Target, a helix-turn-helix domain protein: MEIRCRLGELLEERGLMKKFIAKKLEVSPQTVSSWIHNNHFIPMDKAFWLADFLGVKVDDLYEIKKDPQ

Starting antibody Fv, numbered sequentially along each chain (H: marks heavy-chain residues, L: light-chain residues, and target residues have no prefix): VH: EVQLQQSGTVLARPGASVKMSCKASGYTFTSYSLHWVKQRPGQGLEWIGTINRDGRTASYNQKFKGKAKLTAVTSASTAYMEVSSLTNEDSAVYYCTREIDYFNFGLGYWGQGTSVTVSS VL: DVLMTQTPLSLPVSLGDQASISCRSSQSSQSRILALLLEWYLQKPGQSPKLLIYKASNRFSGVPDRFSGSGSGTDFTLKISRVEAEDLGVYYCFQPSLDDTFGGGTKLEIK

A model of the two together, with the target as the first chain:
Amino acid sequence: MEIRCRLGELLEERGLMKKFIAKKLEVSPQTVSSWIHNNHFIPMDKAFWLADFLGVKVDDLYEIKKDPQ
Amino acid sequence: EVQLQQSGTVLARPGASVKMSCKASGYTFTSYSLHWVKQRPGQGLEWIGTINRDGRTASYNQKFKGKAKLTAVTSASTAYMEVSSLTNEDSAVYYCTREIDYFNFGLGYWGQGTSVTVSS
Amino acid sequence: DVLMTQTPLSLPVSLGDQASISCRSSQSSQSRILALLLEWYLQKPGQSPKLLIYKASNRFSGVPDRFSGSGSGTDFTLKISRVEAEDLGVYYCFQPSLDDTFGGGTKLEIK
């Protein structure tokens, strides 16, 4: 099972800067990049904020790839 | 009821510093950041910066970096702003303000303002 | 950086008039989503600013429905359908951004 963060494409589709997201969530731009590159998971409180802000559901922030059956 | 109570009027001399306070009540202090806004007499509003909800880090308008310093004592539910190297340009009313909720922008709660007058 | 230009600087009205206040953003690279976060504030004489509108068109709690916000892209408008005495003061637009920016203000006053 593989879990991939979709934040990078969601921001790009909307023309949003990582710096702006970092400011509003009170984290560094490097922290936002670490989420985008799957180095760290988005904390749940910030995931709910991002989902609301981006107009998606929380589970839309990640793609879950299950093993082929 | 959310309230932001600011410290009283300050008369200061050029070159001095002033530290003003914003005491919050009616909510969990560490759940929201606080913003600071400047208004010179007869002039518009300027955003100064934000003290993060953890009370430890701040972000600043580039114009106010080095001029304003934002801090907080979370156990006292109080935010502070220090304005240094005062000049006549720093004579203003300074407001603290909070966003309406976690999900929405909008500065819905305002202190009454602290008036600072710098006289030569 | 974003510059917010408000027009007019002063708007004389009679009570009961419709009033319209404009805010224009200088942003050429700002996201459409960020532009839609525009806010409006009223500052009555001797008072702190009060939030009227957030996210371009949402009225804050307690704001009468005679206030409406609209706009998109770089151009936003606040309308007051019937001006009352309590509506007099200075109106500011505000753009959430890297340096969160207020407009210069529009004074609504009696003719």
């Amino acid at each position: 099972m593989e879990i991939r963060c979709r934040l990078g494409e969601l921001l790009e589709e909307r023309g949003l800067m990582k710096k702006f997201i970092a400011k509003k969530l009170e984290v560094s731009p490097q922290t936002v990049s670490s989420w985008i590159h799957n180095n760290h998971f988005i904390p749940m409180d910030k995931a709910f904020w991002l989902a609301d802000f981006l107009g998606v559901k929380v589970d839309d922030l990640y793609e879950i790839k299950k093993d082929p059956q | 009821e959310v309230q932001l109570q600011q410290s009283g009027t300050v008369l200061a001399r050029p070159g001095a510093s002033v530290k003003m306070s914003c005491k919050a009540s009616g909510y969990t202090f560490t759940s929201y950041s606080l913003h600071w806004v400047k208004q010179r007499p007869g002039q518009g509003l300027e955003w100064i910066g934000t003290i993060n909800r953890d009370g430890r880090t701040a972000s600043y308008n580039q114009k106010f970096k080095g001029k304003a310093k934002l801090t907080a004592v979370t156990s006292a539910s109080t935010a502070y702003m220090e304005v240094s190297s005062l000049t006549n340009e720093d004579s203003a009313v300074y407001y603290c303000t909070r966003e309406i909720d976690y999900f929405n922008f909008g500065l819905g709660y305002w202190g009454q303002g602290t008036s600072v007058t710098v006289s030569s | 950086d974003v510059l917010m230009t408000q027009t007019p600087l002063s708007l004389p009205v009679s009570l009961g008039d419709q009033a319209s206040i404009s805010c224009r953003s200088s942003q050429s690279s700002q996201s459409r989503i960020l532009a839609l976060l525009l806010e409006w504030y009223l500052q009555k004489p001797g008072q702190s600013p009060k939030l009227l509108i957030y996210k371009a068109s949402n009225r804050f709690s307690g704001v009468p429905d005679r206030f409406s916000g609209s706009g998109s892209g770089t151009d936003f408008t606040l309308k007051i359908s019937r001006v009352e005495a309590e509506d007099l003061g200075v109106y500011y637009c505000f753009q959430p951004s890297l340096d969160d920016t207020f407009g210069g203000g529009t004074k609504l006053e009696i003719k």

Every structure and binding verdict here comes from computation, not experiment.

Problem. H:Ser59 has no steady contact, L:Ile33 touches Arg14, Leu16 and Phe53, L:Leu37 touches Phe53, and L:Asp100 salt-bridges Lys23. What does H:Ser59Arg + L:Ile33Val + L:Leu37Ile + L:Asp100Thr do?

Solution. The variant is predicted to bind far worse, with no reliable pose. Losing the salt bridge while reshaping the hydrophobic contacts may explain it. The start remains the incumbent.

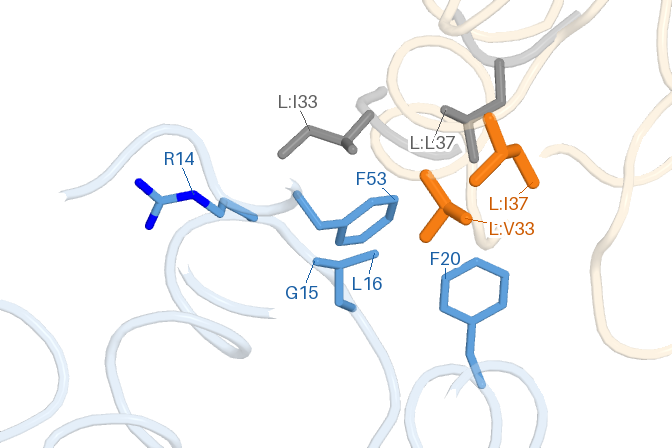
L:Ile33Val and L:Leu37Ile near Arg14, Leu16 and Phe53, with old side chains gray, new ones orange and target residues blue. Here and below, any dashes link polar atoms that lie close in one sampled model; the text follows the consensus of the predictions, so the two can differ.

Problem. H:Ser33 hydrogen-bonds to Glu26, H:Phe103 rests against Phe48, Trp49 and Asp52, and L:Ser97's backbone bonds to Lys23. How does H:Ser33Arg + H:Phe103Trp + L:Ser97Gly fare?

Solution. Predicted binding is about the same, so the incumbent stays. H:Trp103 and L:Gly97 keep the old contacts. H:Arg33 bonds to Lys23's backbone but sits near positive Lys24, perhaps cancelling the benefit.

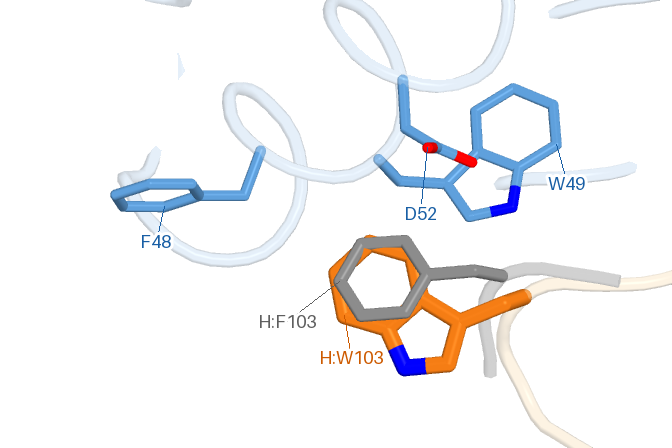
H:Phe103Trp beside Phe48, Trp49 and Asp52.

Problem. H:Asn52 leans on Glu26, H:Arg53 salt-bridges and hydrogen-bonds to it, and H:Ser59 is free. What follows from H:Asn52Val + H:Arg53Asn + H:Ser59Ile?

Solution. This step is expected to reduce affinity sharply. H:Val52 still touches Glu26 and H:Ile59 reaches Lys23, but neutral H:Asn53 loses Glu26, probably the main cost.

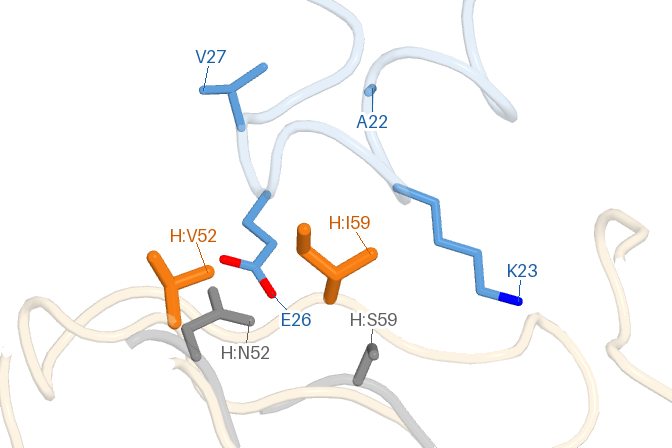
H:Ser59Ile and H:Asn52Val near Lys23 and Glu26.

Problem. L:Ser31 lies against Gly15 and Leu16, L:Ser97 bonds to Lys23, and H:Ser59 is free. What about H:Ser59Phe + L:Ser31Ile + L:Ser97Ile?

Solution. The design is far less likely to bind, by the model, and its placement is uncertain. Larger hydrophobic groups may crowd the light-chain loops.

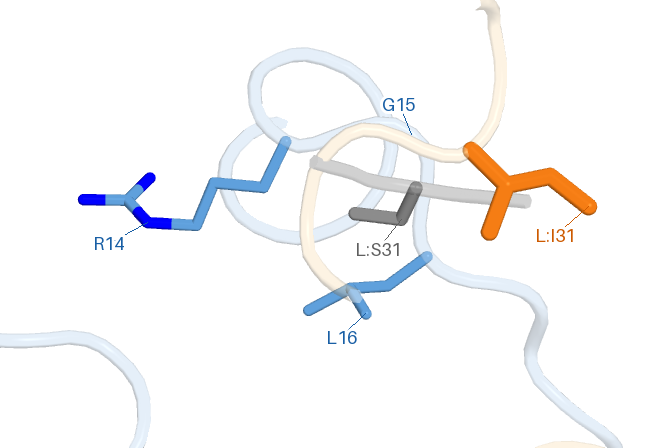
L:Ser31Ile near Arg14, Gly15 and Leu16.

Problem. H:Arg53 holds Glu26, H:Tyr102 packs and hydrogen-bonds with Asp45 and Trp49, and H:Phe105 contacts Phe20, Lys24, Trp49 and Phe53. How does H:Arg53Gly + H:Tyr102Leu + H:Phe105Leu compare?

Solution. It is predicted to bind much worse, and no dependable pose emerges. The salt bridge is gone, and leucines probably cover the aromatic patch less well than rings.

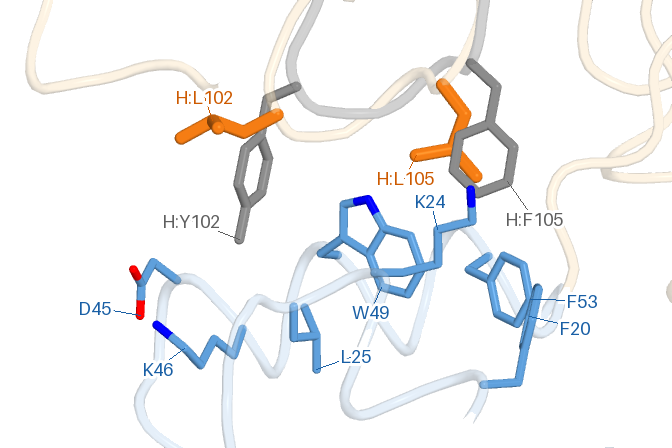
H:Phe105Leu and H:Tyr102Leu near Phe20, Asp45, Trp49 and Phe53.

Problem. L:Leu34 touches Leu16 and Phe20, L:Leu98 contacts Met17, Lys19, Phe20 and Lys23, and L:Asp99 grazes Lys23. What does L:Leu34Phe + L:Leu98Val + L:Asp99Glu do?

Solution. These changes are expected to reduce affinity. L:Phe34 and L:Glu99 find no new partners, while L:Val98 loses Met17, likely because it is shorter.

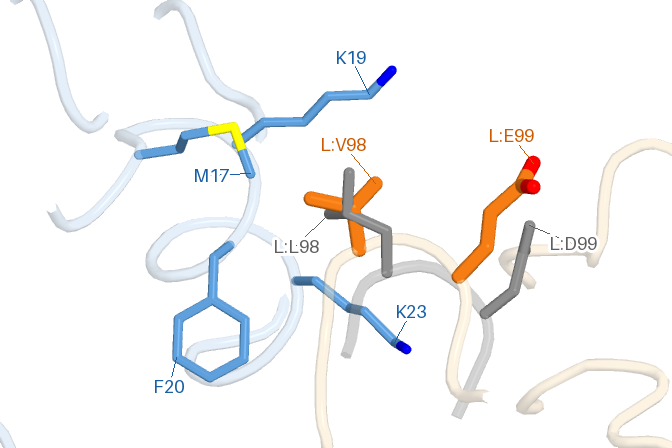
L:Leu98Val and L:Asp99Glu near Met17, Lys19, Phe20 and Lys23.

Problem. H:Tyr102 engages Asp45 and Trp49, L:Lys55 brushes Asp52, and L:Ser97 bonds to Lys23. How does H:Tyr102Ile + L:Lys55Arg + L:Ser97Glu fare?

Solution. By the model, binding is much less likely, and the pose is unresolved. Losing the ring at H:102 is again a suspect, as is the larger side chain at L:97.

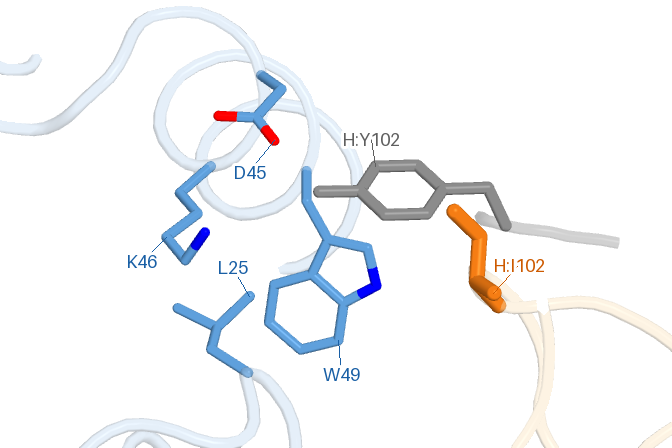
H:Tyr102Ile near Asp45 and Trp49.

Problem. H:Glu99 salt-bridges Lys24, H:Tyr102 and H:Phe103 both meet Trp49, and L:Ser31 touches Gly15 and Leu16. What results from H:Glu99Tyr + H:Tyr102Thr + H:Phe103Val + L:Ser31Tyr?

Solution. The step is expected to reduce affinity greatly, leaving no trustworthy pose. Stripping CDR-H3 of a charge pair and its rings at H:102 and H:103 plausibly accounts for this.

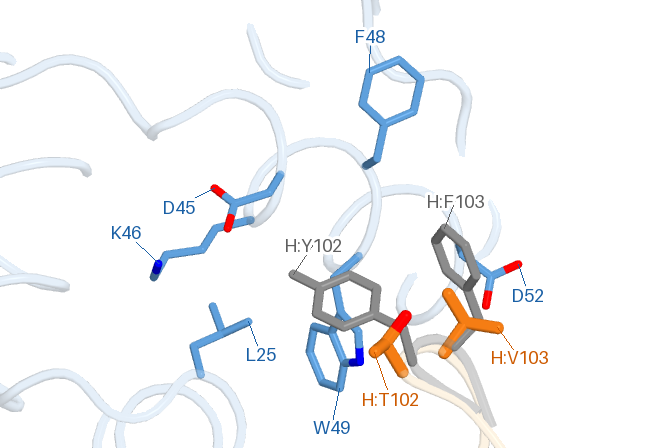
H:Tyr102Thr and H:Phe103Val, overlaid on the earlier pose, near Asp45, Phe48 and Trp49.

Problem. H:Ser33 bonds to Glu26, H:Ser59 is free, and H:Phe103 touches Phe48, Trp49 and Asp52. What does H:Ser33Arg + H:Ser59Tyr + H:Phe103Trp do?

Solution. This design is predicted to bind better and becomes the incumbent. H:Arg33 salt-bridges Glu26 and bonds to Lys24's backbone, H:Tyr59 lies against Lys23, and H:Trp103 keeps Phe48 and Trp49. Since the changes at H:33 and H:103 earlier came out even alongside L:Ser97Gly, tyrosine covering the lysine's long chain may be the difference.

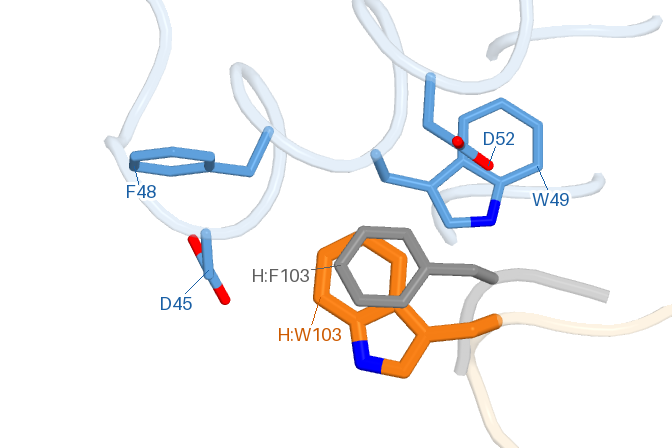
H:Phe103Trp near Phe48, Trp49 and Asp52.

Problem. H:Tyr102 now touches only Trp49, L:Ser29 has no steady partner, and L:Ser97 bonds to Lys23. How does H:Tyr102Phe + L:Ser29Leu + L:Ser97Gly compare?

Solution. It is less likely to bind, by the model. H:Phe102 moves to Leu25 and Glu26 and bonds to Lys24 through its backbone, while L:Leu29 finds nothing. L:Gly97 loses the Lys23 bond and H:Trp47 slips off that lysine, which may explain the decline.

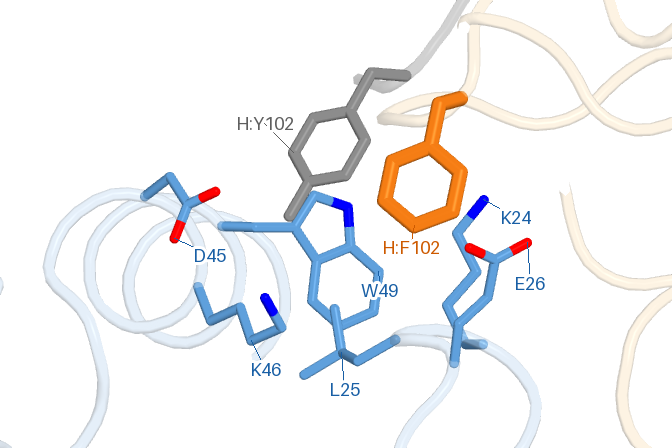
H:Tyr102Phe among Lys24, Leu25, Glu26 and Trp49.

Problem. H:Tyr102 touches Trp49, L:Ser97 bonds to Lys23, and L:Ser28 and L:Gln30 lack steady contacts. What about H:Tyr102Phe + L:Ser28Gln + L:Gln30Asp + L:Ser97Gly?

Solution. The set is expected to enhance affinity and is carried forward. H:Phe102 makes the same move, but L:Gly97 keeps its bond. L:Gln28 stays free, and L:Asp30 grazes Glu13 and Arg14. Only CDR-L1 differs from the previous step, so that loop appears to tip the balance, though its contacts hardly explain how.

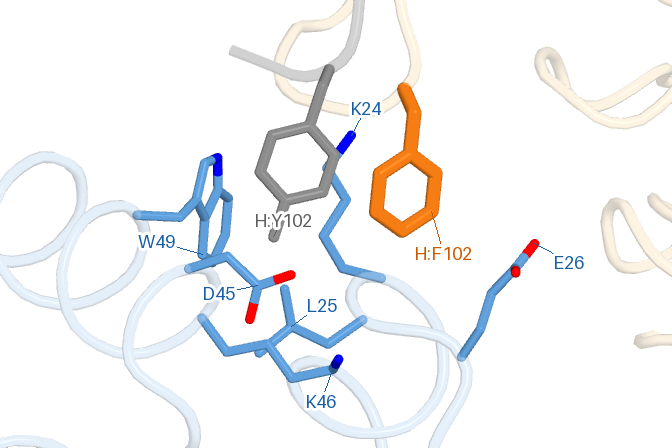
H:Tyr102Phe near Lys24, Leu25, Glu26 and Trp49.

Problem. H:Thr50 brushes Lys23, H:Phe105 contacts Phe20, Lys24, Trp49 and Phe53, and L:Leu98 touches Met17 and Lys19. How does H:Thr50Lys + H:Phe105Asp + L:Leu98Gln fare?

Solution. Far worse binding is predicted. H:Asp105 salt-bridges Lys24 but abandons the aromatic patch, L:Gln98 shifts to Phe20, and H:Lys50 meets like-charged Lys23. A charge pair seems a poor exchange for hydrophobic packing.

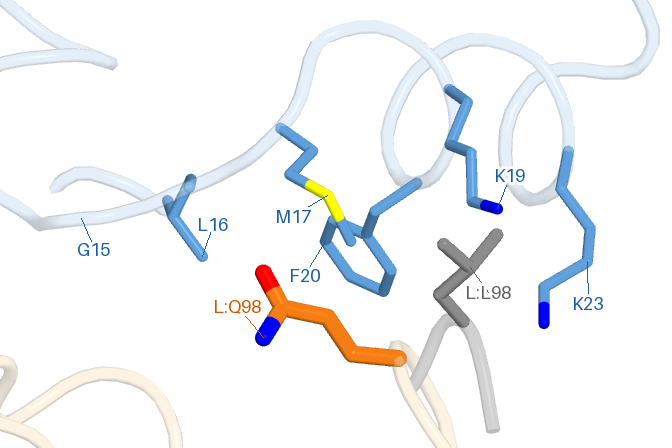
L:Leu98Gln near Met17, Lys19 and Phe20.

Problem. H:Phe102 engages Lys24, Leu25 and Glu26, H:Trp103 covers Asp45, Lys46 and Trp49, and L:Ile33 touches Arg14 and Phe53. What does H:Phe102Trp + H:Trp103Val + L:Ile33Leu do?

Solution. It is expected to reduce affinity substantially. L:Leu33 adds Leu54, but H:Trp102 trades Lys24 and Glu26 for Trp49. H:Val103 only skims Trp49 and Asp52, probably too small to replace the ring.

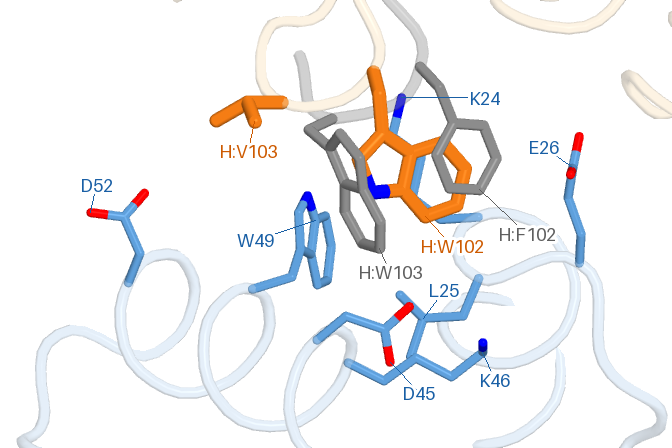
H:Phe102Trp and H:Trp103Val near Leu25, Asp45, Lys46 and Trp49.

Problem. H:Phe102 sits against Leu25 and Glu26, L:Ser31 grazes Arg14 and Gly15, and L:Gly97 bonds to Lys23. What follows from H:Phe102Trp + L:Ser31Phe + L:Gly97Leu?

Solution. The model makes this variant far less likely to bind. H:Trp102 merely brushes Trp49, L:Phe31 has no steady partner, and L:Leu97 exchanges the Lys23 bond for contact with Phe20. The added bulk apparently unsettles the fit.

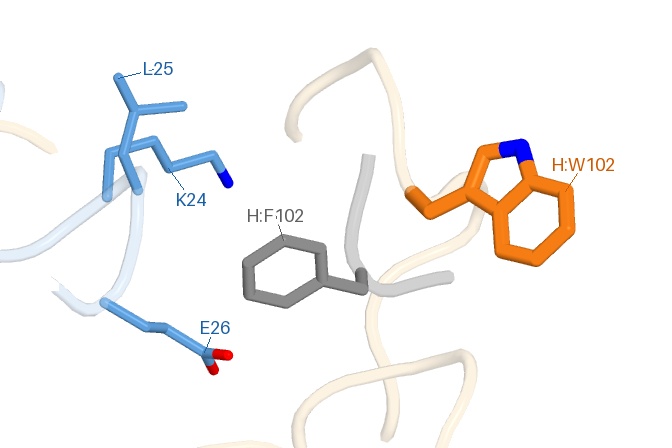
H:Phe102Trp near Lys24, Leu25 and Glu26.

Problem. L:Ser31 grazes Arg14 and Gly15, L:Leu34 touches Leu16 and Phe20, and L:Asp100 pairs with Lys23. How does L:Ser31Pro + L:Leu34Arg + L:Asp100Gly compare?

Solution. It is predicted to bind far worse. None of the new residues holds a steady contact. Arginine likely suits the hydrophobic patch poorly, and glycine cannot form a salt bridge.

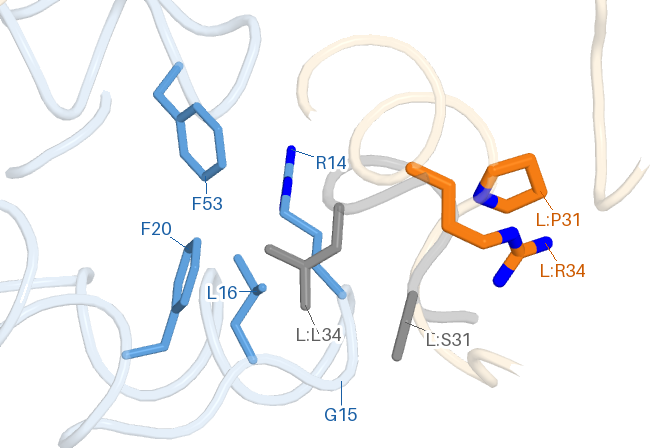
L:Leu34Arg and L:Ser31Pro near Gly15, Leu16 and Phe20.

Problem. H:Arg33 holds Glu26 and Lys24's backbone, H:Trp103 covers Asp45, Lys46 and Trp49, and L:Ser31 grazes Arg14 and Gly15. What about H:Arg33Glu + H:Trp103Gln + L:Ser31Tyr?

Solution. A large reduction in affinity is expected, with no settled pose. Glutamate would presumably repel Glu26, and glutamine lacks tryptophan's broad face.

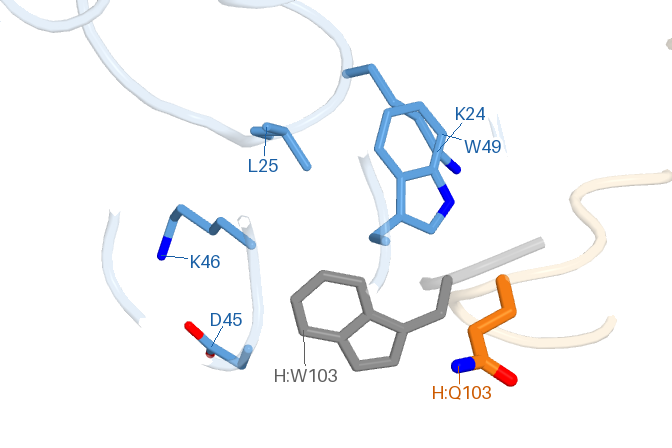
H:Trp103Gln, overlaid on the earlier pose, near Asp45, Lys46 and Trp49.

Problem. L:Ser29 and L:Pro96 lack steady partners, and L:Ser31 grazes Arg14 and Gly15. What does L:Ser29Leu + L:Ser31Glu + L:Pro96Glu do?

Solution. The design is more likely to bind, by the model, and becomes the incumbent. L:Leu29 now packs against Gly15 and Leu16, L:Glu31 is free, and L:Glu96 brushes Lys24. L:Asp30 gains a backbone bond with Arg14, and L:Arg32 bonds to the backbones of Asp52 and Phe53. CDR-L1 seems to reseat, so the leucine that earlier found nothing probably depends on its neighbors.

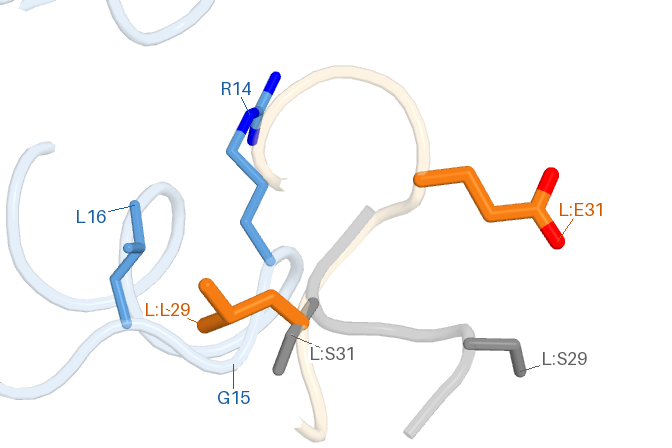
L:Ser29Leu and L:Ser31Glu near Arg14, Gly15 and Leu16, with the old binder overlaid on the new pose.

This design is the overall best, predicted to bind far better than the start, with a confidently modelled interface: VH: EVQLQQSGTVLARPGASVKMSCKASGYTFTSYRLHWVKQRPGQGLEWIGTINRDGRTAYYNQKFKGKAKLTAVTSASTAYMEVSSLTNEDSAVYYCTREIDFWNFGLGYWGQGTSVTVSS VL: DVLMTQTPLSLPVSLGDQASISCRSSQQLDERILALLLEWYLQKPGQSPKLLIYKASNRFSGVPDRFSGSGSGTDFTLKISRVEAEDLGVYYCFQEGLDDTFGGGTKLEIK

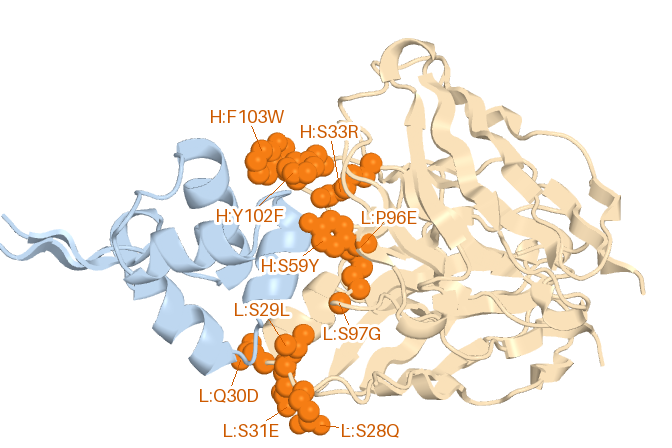
The final complex, with the target pale blue, the binder pale orange and side chains that differ from the start as orange spheres.

The predictions favor matched charges along the Lys23–Glu26 stretch: arginines at H:33 and H:53 for Glu26, and aspartate at L:100 for Lys23, with H:Trp47 and H:Tyr59 packed against that lysine. They favor aromatic rings in CDR-H3: H:Phe102 on Leu25 and Glu26, H:Trp103 on Trp49, and H:Phe105 on Trp49 and Phe53. Leucine or isoleucine at L:29, L:33, L:37 and L:98 suits the surface formed by Leu16, Met17, Phe20 and Phe53, while L:Asp30 and L:Arg32 bond to the target's backbone.

Because changes always come in groups, individual blame is tentative. Still, the predictions argue against removing the charges at H:53 and L:100, replacing those rings with non-aromatic side chains, putting tryptophan at H:102, placing large hydrophobic groups at L:31, or going beyond glycine or serine at L:97.